# Nanobody variants against a Pseudomonas HIRAN domain-containing protein

Target sequence (possibly a single domain of the protein): MSRRPSKLQRVDLPALTGRIRGTTGFGFHVVGESYFQVELRHIRNNMSVAYDNDLEAFIVTEPNNPHDENACAVYIDSFKVGYLPSDAARDYVTQMRGNGVFGESCFQIRAKLTGGFGERPKIGVMLNLPAGPD

Starting nanobody (VHH) sequence: ELQLVESGGGLVQAGGSLTVSCAASGDSFLYFVMGWSRQAPGKERELVAEIRQDGRTKYADTVKGRFTISRDNAKNTLYLQMNSLKPEDTAMYYCAAYEFTLGGTRYVHWGQGTQVTVSG

The two are predicted to dock like this:
């Protein structure tokens, strides 16, 4: 049963910590997008068609997440749209700590949307990073 | 692409003071940790100071207590106030903007530099 949206709500993000330098390609898959399809359809429907592959996104750590203290959420236009895969999230948190960034952080990155039509009915999110280390 | 332009360098007497500035354009200043590095003739470039978006700072031991880094995020401008200058501070001063990589290394955008010469 699909989630019935009653209200789209933008979330105030934490103060910006910095930017993650990306690549020219969008090779990095976000996960969990299936839970955020209302948000993703809203974002797609309100994008400028001239710039649909150059969206501002944010990686926000969730150190108080009860299921995974390393969880890293991905936001576009102040909507959560998914998470980093768990192995990448753990590596990300470890590297941020090694750079003196502790607790909740917010880093800017670029994203694009994929799918959401035909045989791929769900919208996906790709970040401008290489494919994950799998 | 981010562009960094330094200004305010010049000749100053030992014991004197000078402020150098760095204007950023072409990208949002808020995405970057900002810093100053310097390079004297025949020496390697060395970090002088860094400042995070929230105002937290880090200084080289050689300048602590004498130099103050600051940033104005609304004006996209970075400052270095240099007091109690010594001849050893003579160098080309470079503005730097840092990004993080996912792999944990930092990528650096450099300005062209501004010359500070301390006579004494």

The site on this HIRAN domain-containing protein centered on the target loop from Ala15 to Arg21. Around it lay strand residues, including Glu56, Phe107 and Gln108, and a helical face bearing Tyr92, Gln95, Met96 and Asn99. All three of the nanobody's CDR loops reached the site.

Every structure and outcome here was computed rather than measured, so even plausible effects on binding remain predictions. Each trial made one substitution in the parent, meaning the best design up to that point. Numbering is sequential along each chain and follows no antibody scheme.

## CDR2 and the target loop

Trial 1 made Q53E in CDR2, where Gln53 lay against target Thr17 and hydrogen-bonded to its backbone. Predicted affinity was lower, and the starting design remained the parent. The variant could not be placed reliably on the target. Glutamate resembles glutamine in shape, but its side chain is charged and cannot donate a hydrogen bond, and either difference may have suited this spot poorly.

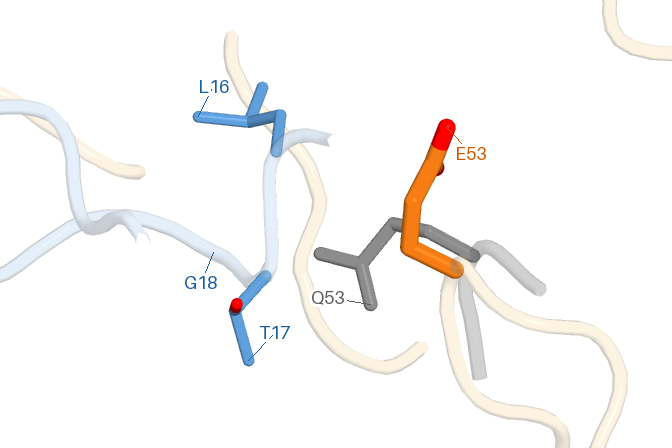
Q53E laid onto the parent's pose, with the old side chain in gray, the new one in orange and target Leu16, Thr17 and Gly18 in blue. Throughout, dashed lines are the polar contacts of just the one model drawn; the text counts only contacts that most of the models share.

## CDR3 and CDR1 across the site

Trial 2 made L102F in CDR3, where Leu102 touched target Tyr92 and Leu129. Predicted affinity was much higher, and the variant became the parent. Phe102 kept both contacts and also reached target Ile20, Phe28 and Leu84, which suggests that the larger ring filled a hydrophobic pocket that leucine had only partly occupied.

Other contacts shifted too. Binder Glu1 gained a salt bridge to target Arg21, and binder Tyr31 settled against target Glu56. Binder Gln53 met target Leu16 but lost its hydrogen bond to Thr17, while binder Phe100 drew away from target Met96 and Asn99.

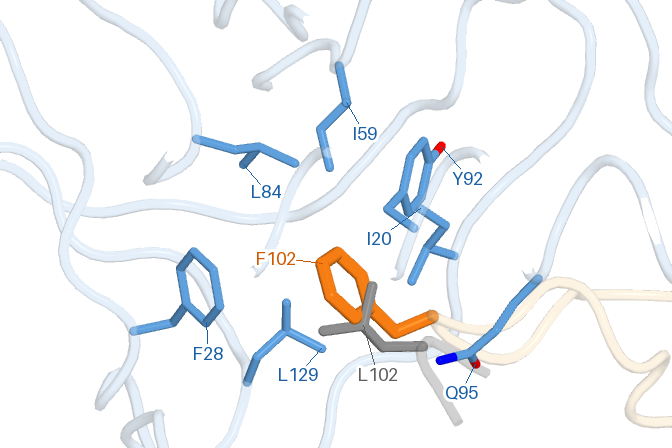
L102F among target Ile20, Phe28, Leu84, Tyr92 and Leu129.

In trial 3, Y31L replaced a CDR1 tyrosine that rested against target Arg19, Glu56 and Gln108 and formed a hydrogen bond with Glu56. The substitution was expected to hurt binding badly, and no dependable model of the complex emerged. Leucine has neither a flat ring nor a hydroxyl, and probably could not stand in for tyrosine on this largely polar patch.

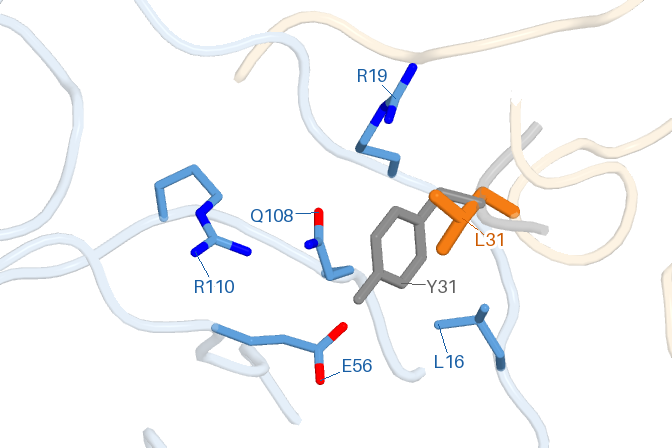
Y31L beside target Leu16, Arg19, Glu56 and Gln108.

Trial 4 made F102V, changing the CDR3 ring that sat among target Ile20, Phe28, Leu84, Tyr92 and Leu129. Predicted affinity was far lower, and the binder's position became uncertain. Valine is hydrophobic, but its short, branched side chain likely left much of the pocket empty.

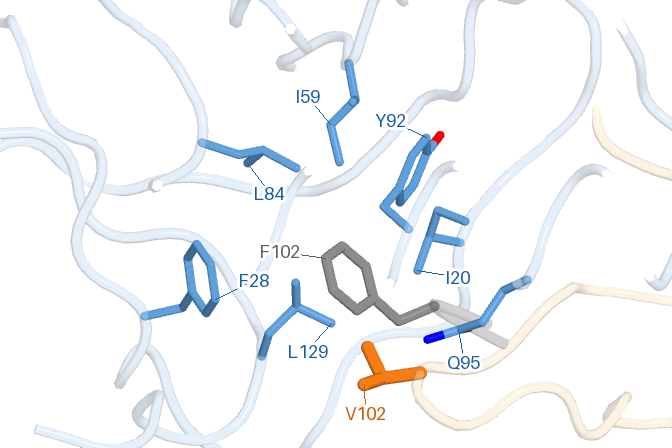
F102V with target Ile20, Phe28, Leu84, Tyr92 and Leu129.

Trial 5 tested F100V in CDR3. Phe100 touched target Gly18 and Phe107, and its main chain hydrogen-bonded to that of target Arg19 and Arg21. Valine gave much lower predicted affinity, with no trustworthy pose. It can form the same backbone bonds in principle, so the missing ring is the likelier cause.

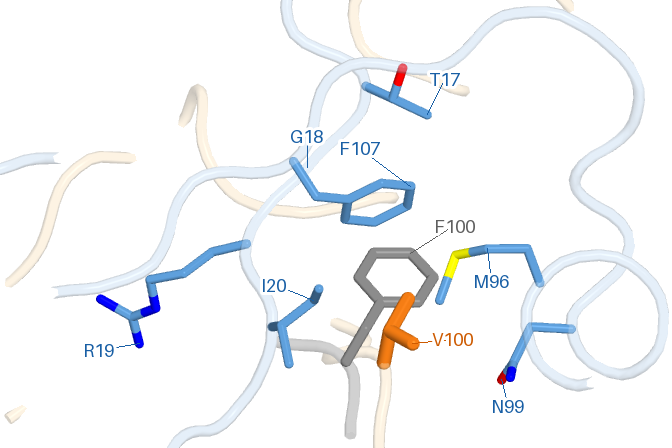
F100V near target Gly18, Arg19, Ile20 and Phe107.

In trial 6, E99R changed the CDR3 glutamate that formed salt bridges with target Arg19 and Arg21 and lay against the latter. This was expected to hurt greatly. The modelled complex was unreliable, but the chemistry suggests a cause: a positive side chain would forfeit both salt bridges and repel the two target arginines.

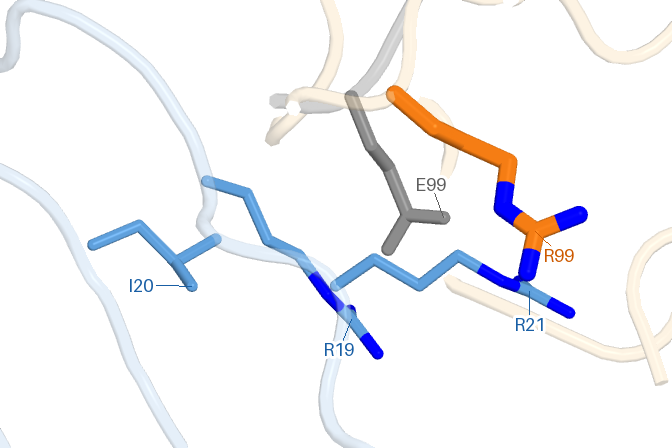
E99R laid onto the parent's pose, with target Arg19, Ile20 and Arg21.

Trial 7 made F32L in CDR1, where Phe32 leaned on target Arg19. Predicted affinity was higher, and the substitution was carried forward alongside L102F. Leu32 still touched target Arg19, which binder Ser28 now reached as well. Binder Arg52 gained a hydrogen bond to the backbone of target Leu16, and binder Phe102 added a contact with target Ile59.

In exchange, the binder lost the salt bridges made by Glu1 and Asp27, along with the hydrogen bond from Tyr31 to target Glu56. The smaller side chain may have let the loops settle into a fit that outweighed those losses.

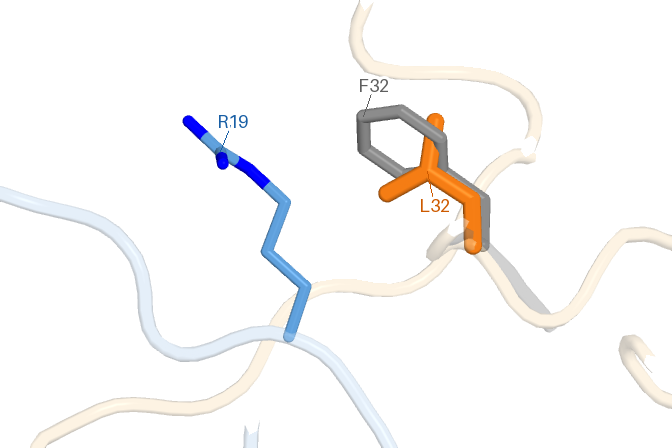
F32L next to target Arg19.

## The CDR3 pocket and its flanks

Trial 8 tested F102Y. The binder's Phe102 was by then surrounded by target Ile20, Phe28, Ile59, Leu84, Tyr92 and Leu129. Predicted affinity came out lower. Of those target residues, Tyr102 kept only Tyr92 and Leu129, and it lay toward target Pro130, Gly132 and Pro133 instead. The pocket probably offered no partner for a buried hydroxyl, displacing the ring. Binder Ser28 gained a hydrogen bond to target Arg19, but binder Arg52 and Gly103 lost theirs to target Leu16 and Asn99, respectively.

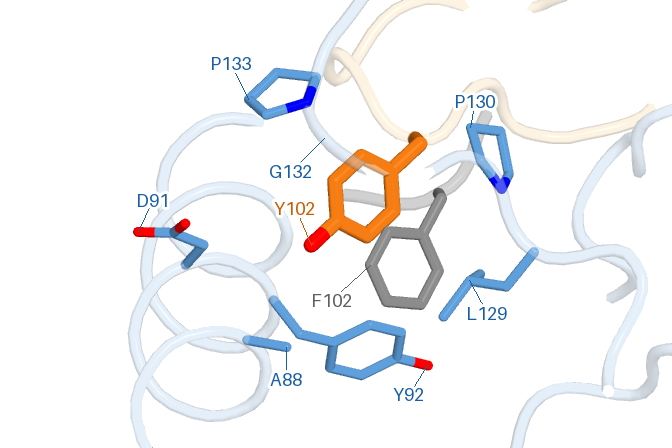
F102Y with target Tyr92, Leu129, Pro130, Gly132 and Pro133.

In trial 9, Y107P replaced a CDR3 tyrosine that lay against target Arg21. The change was expected to hurt severely, and the variant had no well-defined placement. Aromatic rings often stack favorably on arginine. Proline offers no such surface and may also have distorted the base of the loop.

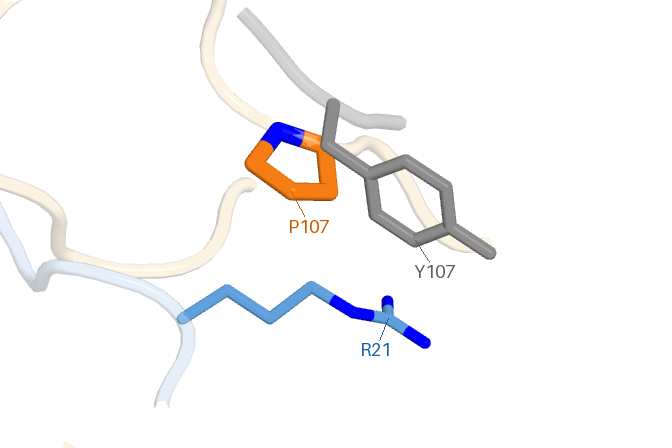
Y107P laid onto the parent's pose beside target Arg21.

Trial 10 made F100P at the binder residue that touched target Gly18 and Phe107 and paired its backbone with target Arg19 and Arg21. Predicted affinity was far lower, and the complex could not be modelled with confidence. Besides lacking the ring, proline has no backbone amide hydrogen, so it presumably broke part of that pairing.

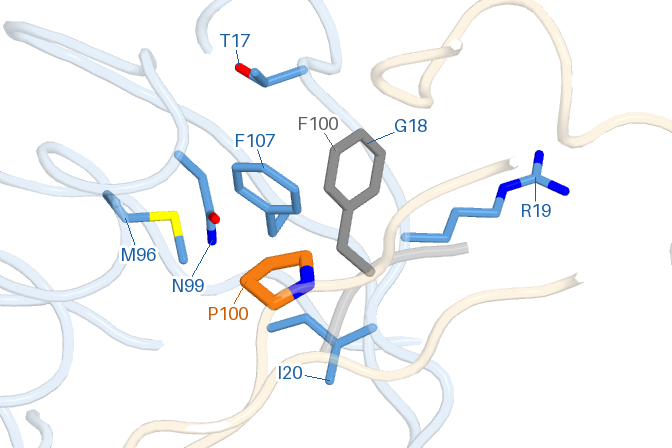
F100P near target Gly18, Arg19, Ile20 and Phe107.

## Charged residues of the site

Trial 11 made L30R in CDR1, where Leu30 only grazed target Leu16. The substitution was expected to help, and it joined F32L + L102F in the parent. Arg30 made just a glancing contact with target Glu56, so the contacts do not explain the gain. A loose attraction to that glutamate, or a more water-compatible side chain at the edge of the interface, may have contributed.

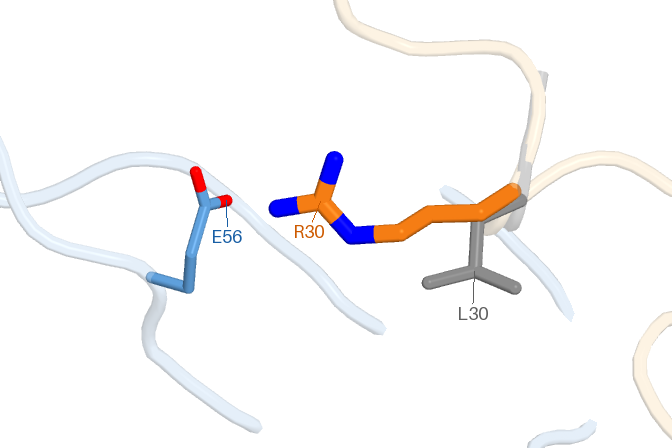
L30R with target Glu56.

Trial 12 tested E99Q. Binder Glu99 lay against target Arg19 and Arg21 and, in this parent, formed a salt bridge with Arg19. Predicted affinity was much lower, and the binding geometry was left unresolved. Glutamine preserves size and polarity but not charge, so this result and E99R together point to the negative charge as the important feature.

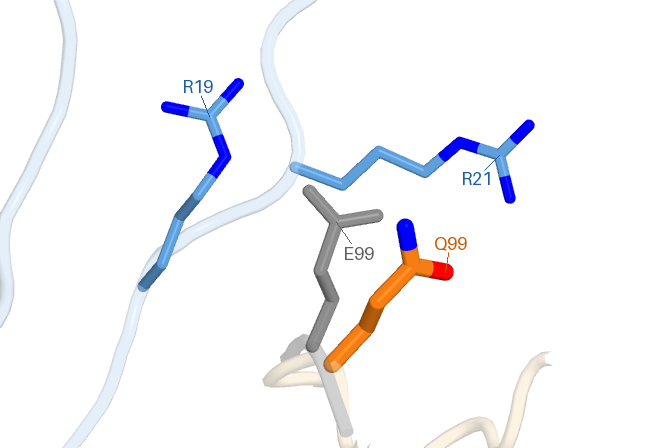
E99Q laid onto the parent's pose, with target Arg19 and Arg21.

## CDR3 between the target loop and helix

Trial 13 made F102V in the current parent, whose Phe102 contacted target Ile20, Phe28, Ile59, Leu84, Tyr92 and Leu129. As in trial 4, it was expected to hurt heavily and gave no reliable pose. The CDR1 substitutions adopted since then apparently could not compensate for an underfilled pocket.

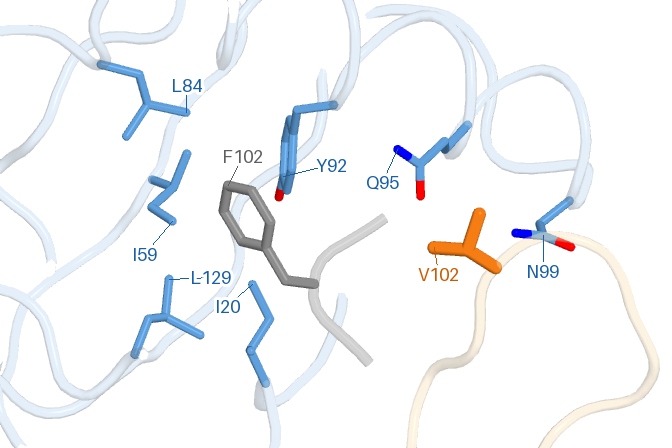
F102V laid onto the parent's pose among target Ile20, Ile59, Leu84, Tyr92 and Leu129.

In trial 14, G103A added a methyl group to a CDR3 glycine whose backbone hydrogen-bonded to target Asn99 and to the main chain of target Met96. Predicted affinity was essentially unchanged, and the parent kept glycine. Ala103 retained the bond to target Asn99 and touched target Gln95, but the Met96 bond disappeared, as did the contact between binder Phe102 and target Ile59. These small changes may have cancelled out.

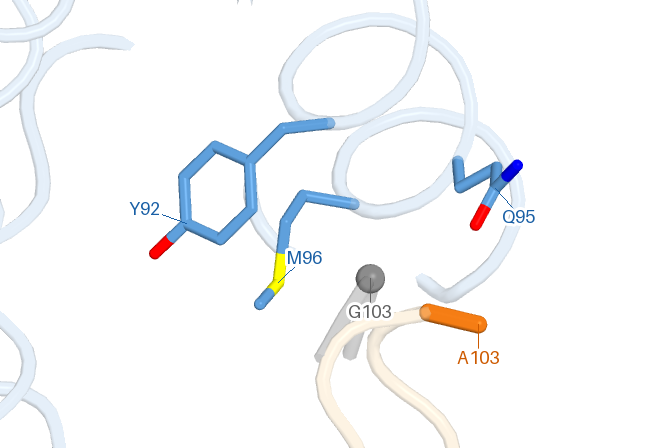
G103A beside target Tyr92, Gln95 and Met96.

Trial 15 applied F100P to the same parent, in which Phe100 still met target Gly18 and Phe107 and shared backbone hydrogen bonds with target Arg19 and Arg21. Once more, predicted affinity was far lower and the binder's placement was doubtful. Loss of both the ring and the amide hydrogen remained the likely explanation.

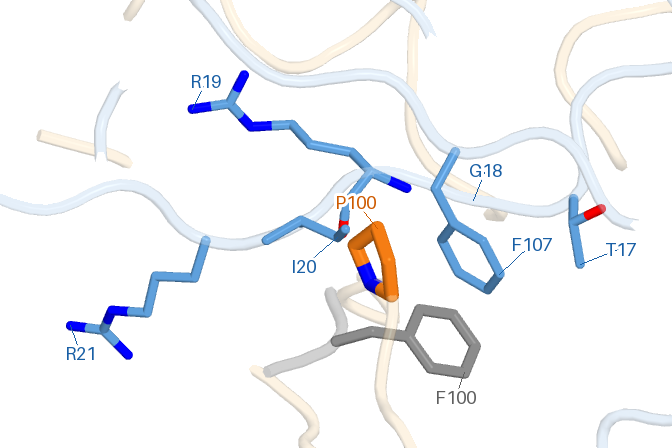
F100P laid onto the parent's pose, with target Gly18, Arg19, Arg21 and Phe107.

Trial 16 made F100S, putting a small polar side chain in place of the binder ring that touched target Gly18 and Phe107. Predicted affinity was much lower. Ser100 nevertheless kept the backbone bonds to target Arg19 and Arg21 and still touched Phe107. Elsewhere, binder Phe102 lost contact with target Ile20 and Phe28, and binder Arg52 lost its bond to target Leu16. Backbone pairing alone therefore seemed insufficient. The ring, which valine and proline also lacked, probably supplied packing of its own and helped seat Phe102.

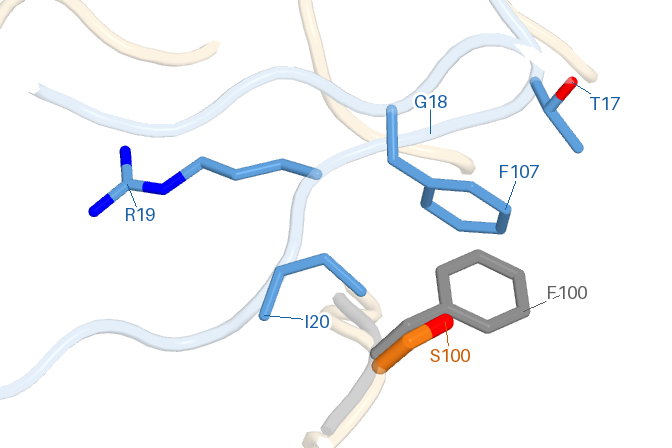
F100S near target Thr17, Gly18, Arg19, Ile20 and Phe107.

## The whole interface

The best design overall was the parent established in trial 11, carrying L30R + F32L + L102F. Its predicted affinity was much higher than that of the starting design, and its interface was modelled with confidence.

Final nanobody sequence: ELQLVESGGGLVQAGGSLTVSCAASGDSFRYLVMGWSRQAPGKERELVAEIRQDGRTKYADTVKGRFTISRDNAKNTLYLQMNSLKPEDTAMYYCAAYEFTFGGTRYVHWGQGTQVTVSG

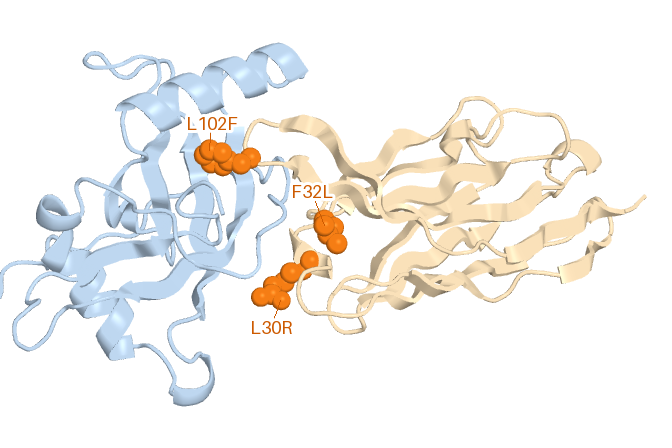
The final complex, with the target in pale blue, the binder in pale orange and the side chains of L30R + F32L + L102F as orange spheres.

## What the target wanted from a binder

The predictions favored a binder anchored through CDR3. Position 102 did best with a large, nonpolar ring in the pocket formed by target Ile20, Phe28, Ile59, Leu84, Tyr92 and Leu129, and phenylalanine outranked leucine, valine and tyrosine. Position 100 called for phenylalanine as well, with a backbone free to pair with the target loop. Target Arg19 and Arg21 were best met by a negative charge at binder position 99, with binder Tyr107 lying against Arg21.

Outside CDR3, the predictions favored tyrosine at binder position 31, leucine over phenylalanine at 32, arginine over leucine at the peripheral position 30, and neutral glutamine over glutamate at 53. Within CDR3, position 103 accepted glycine or alanine about equally.

The predictions argued against shrinking the side chain at binder position 102 or giving it a hydroxyl, and against neutralizing or reversing the charge at 99. They also disfavored giving up the aromatic ring at 31, 100 or 107, including swaps to proline at the latter two.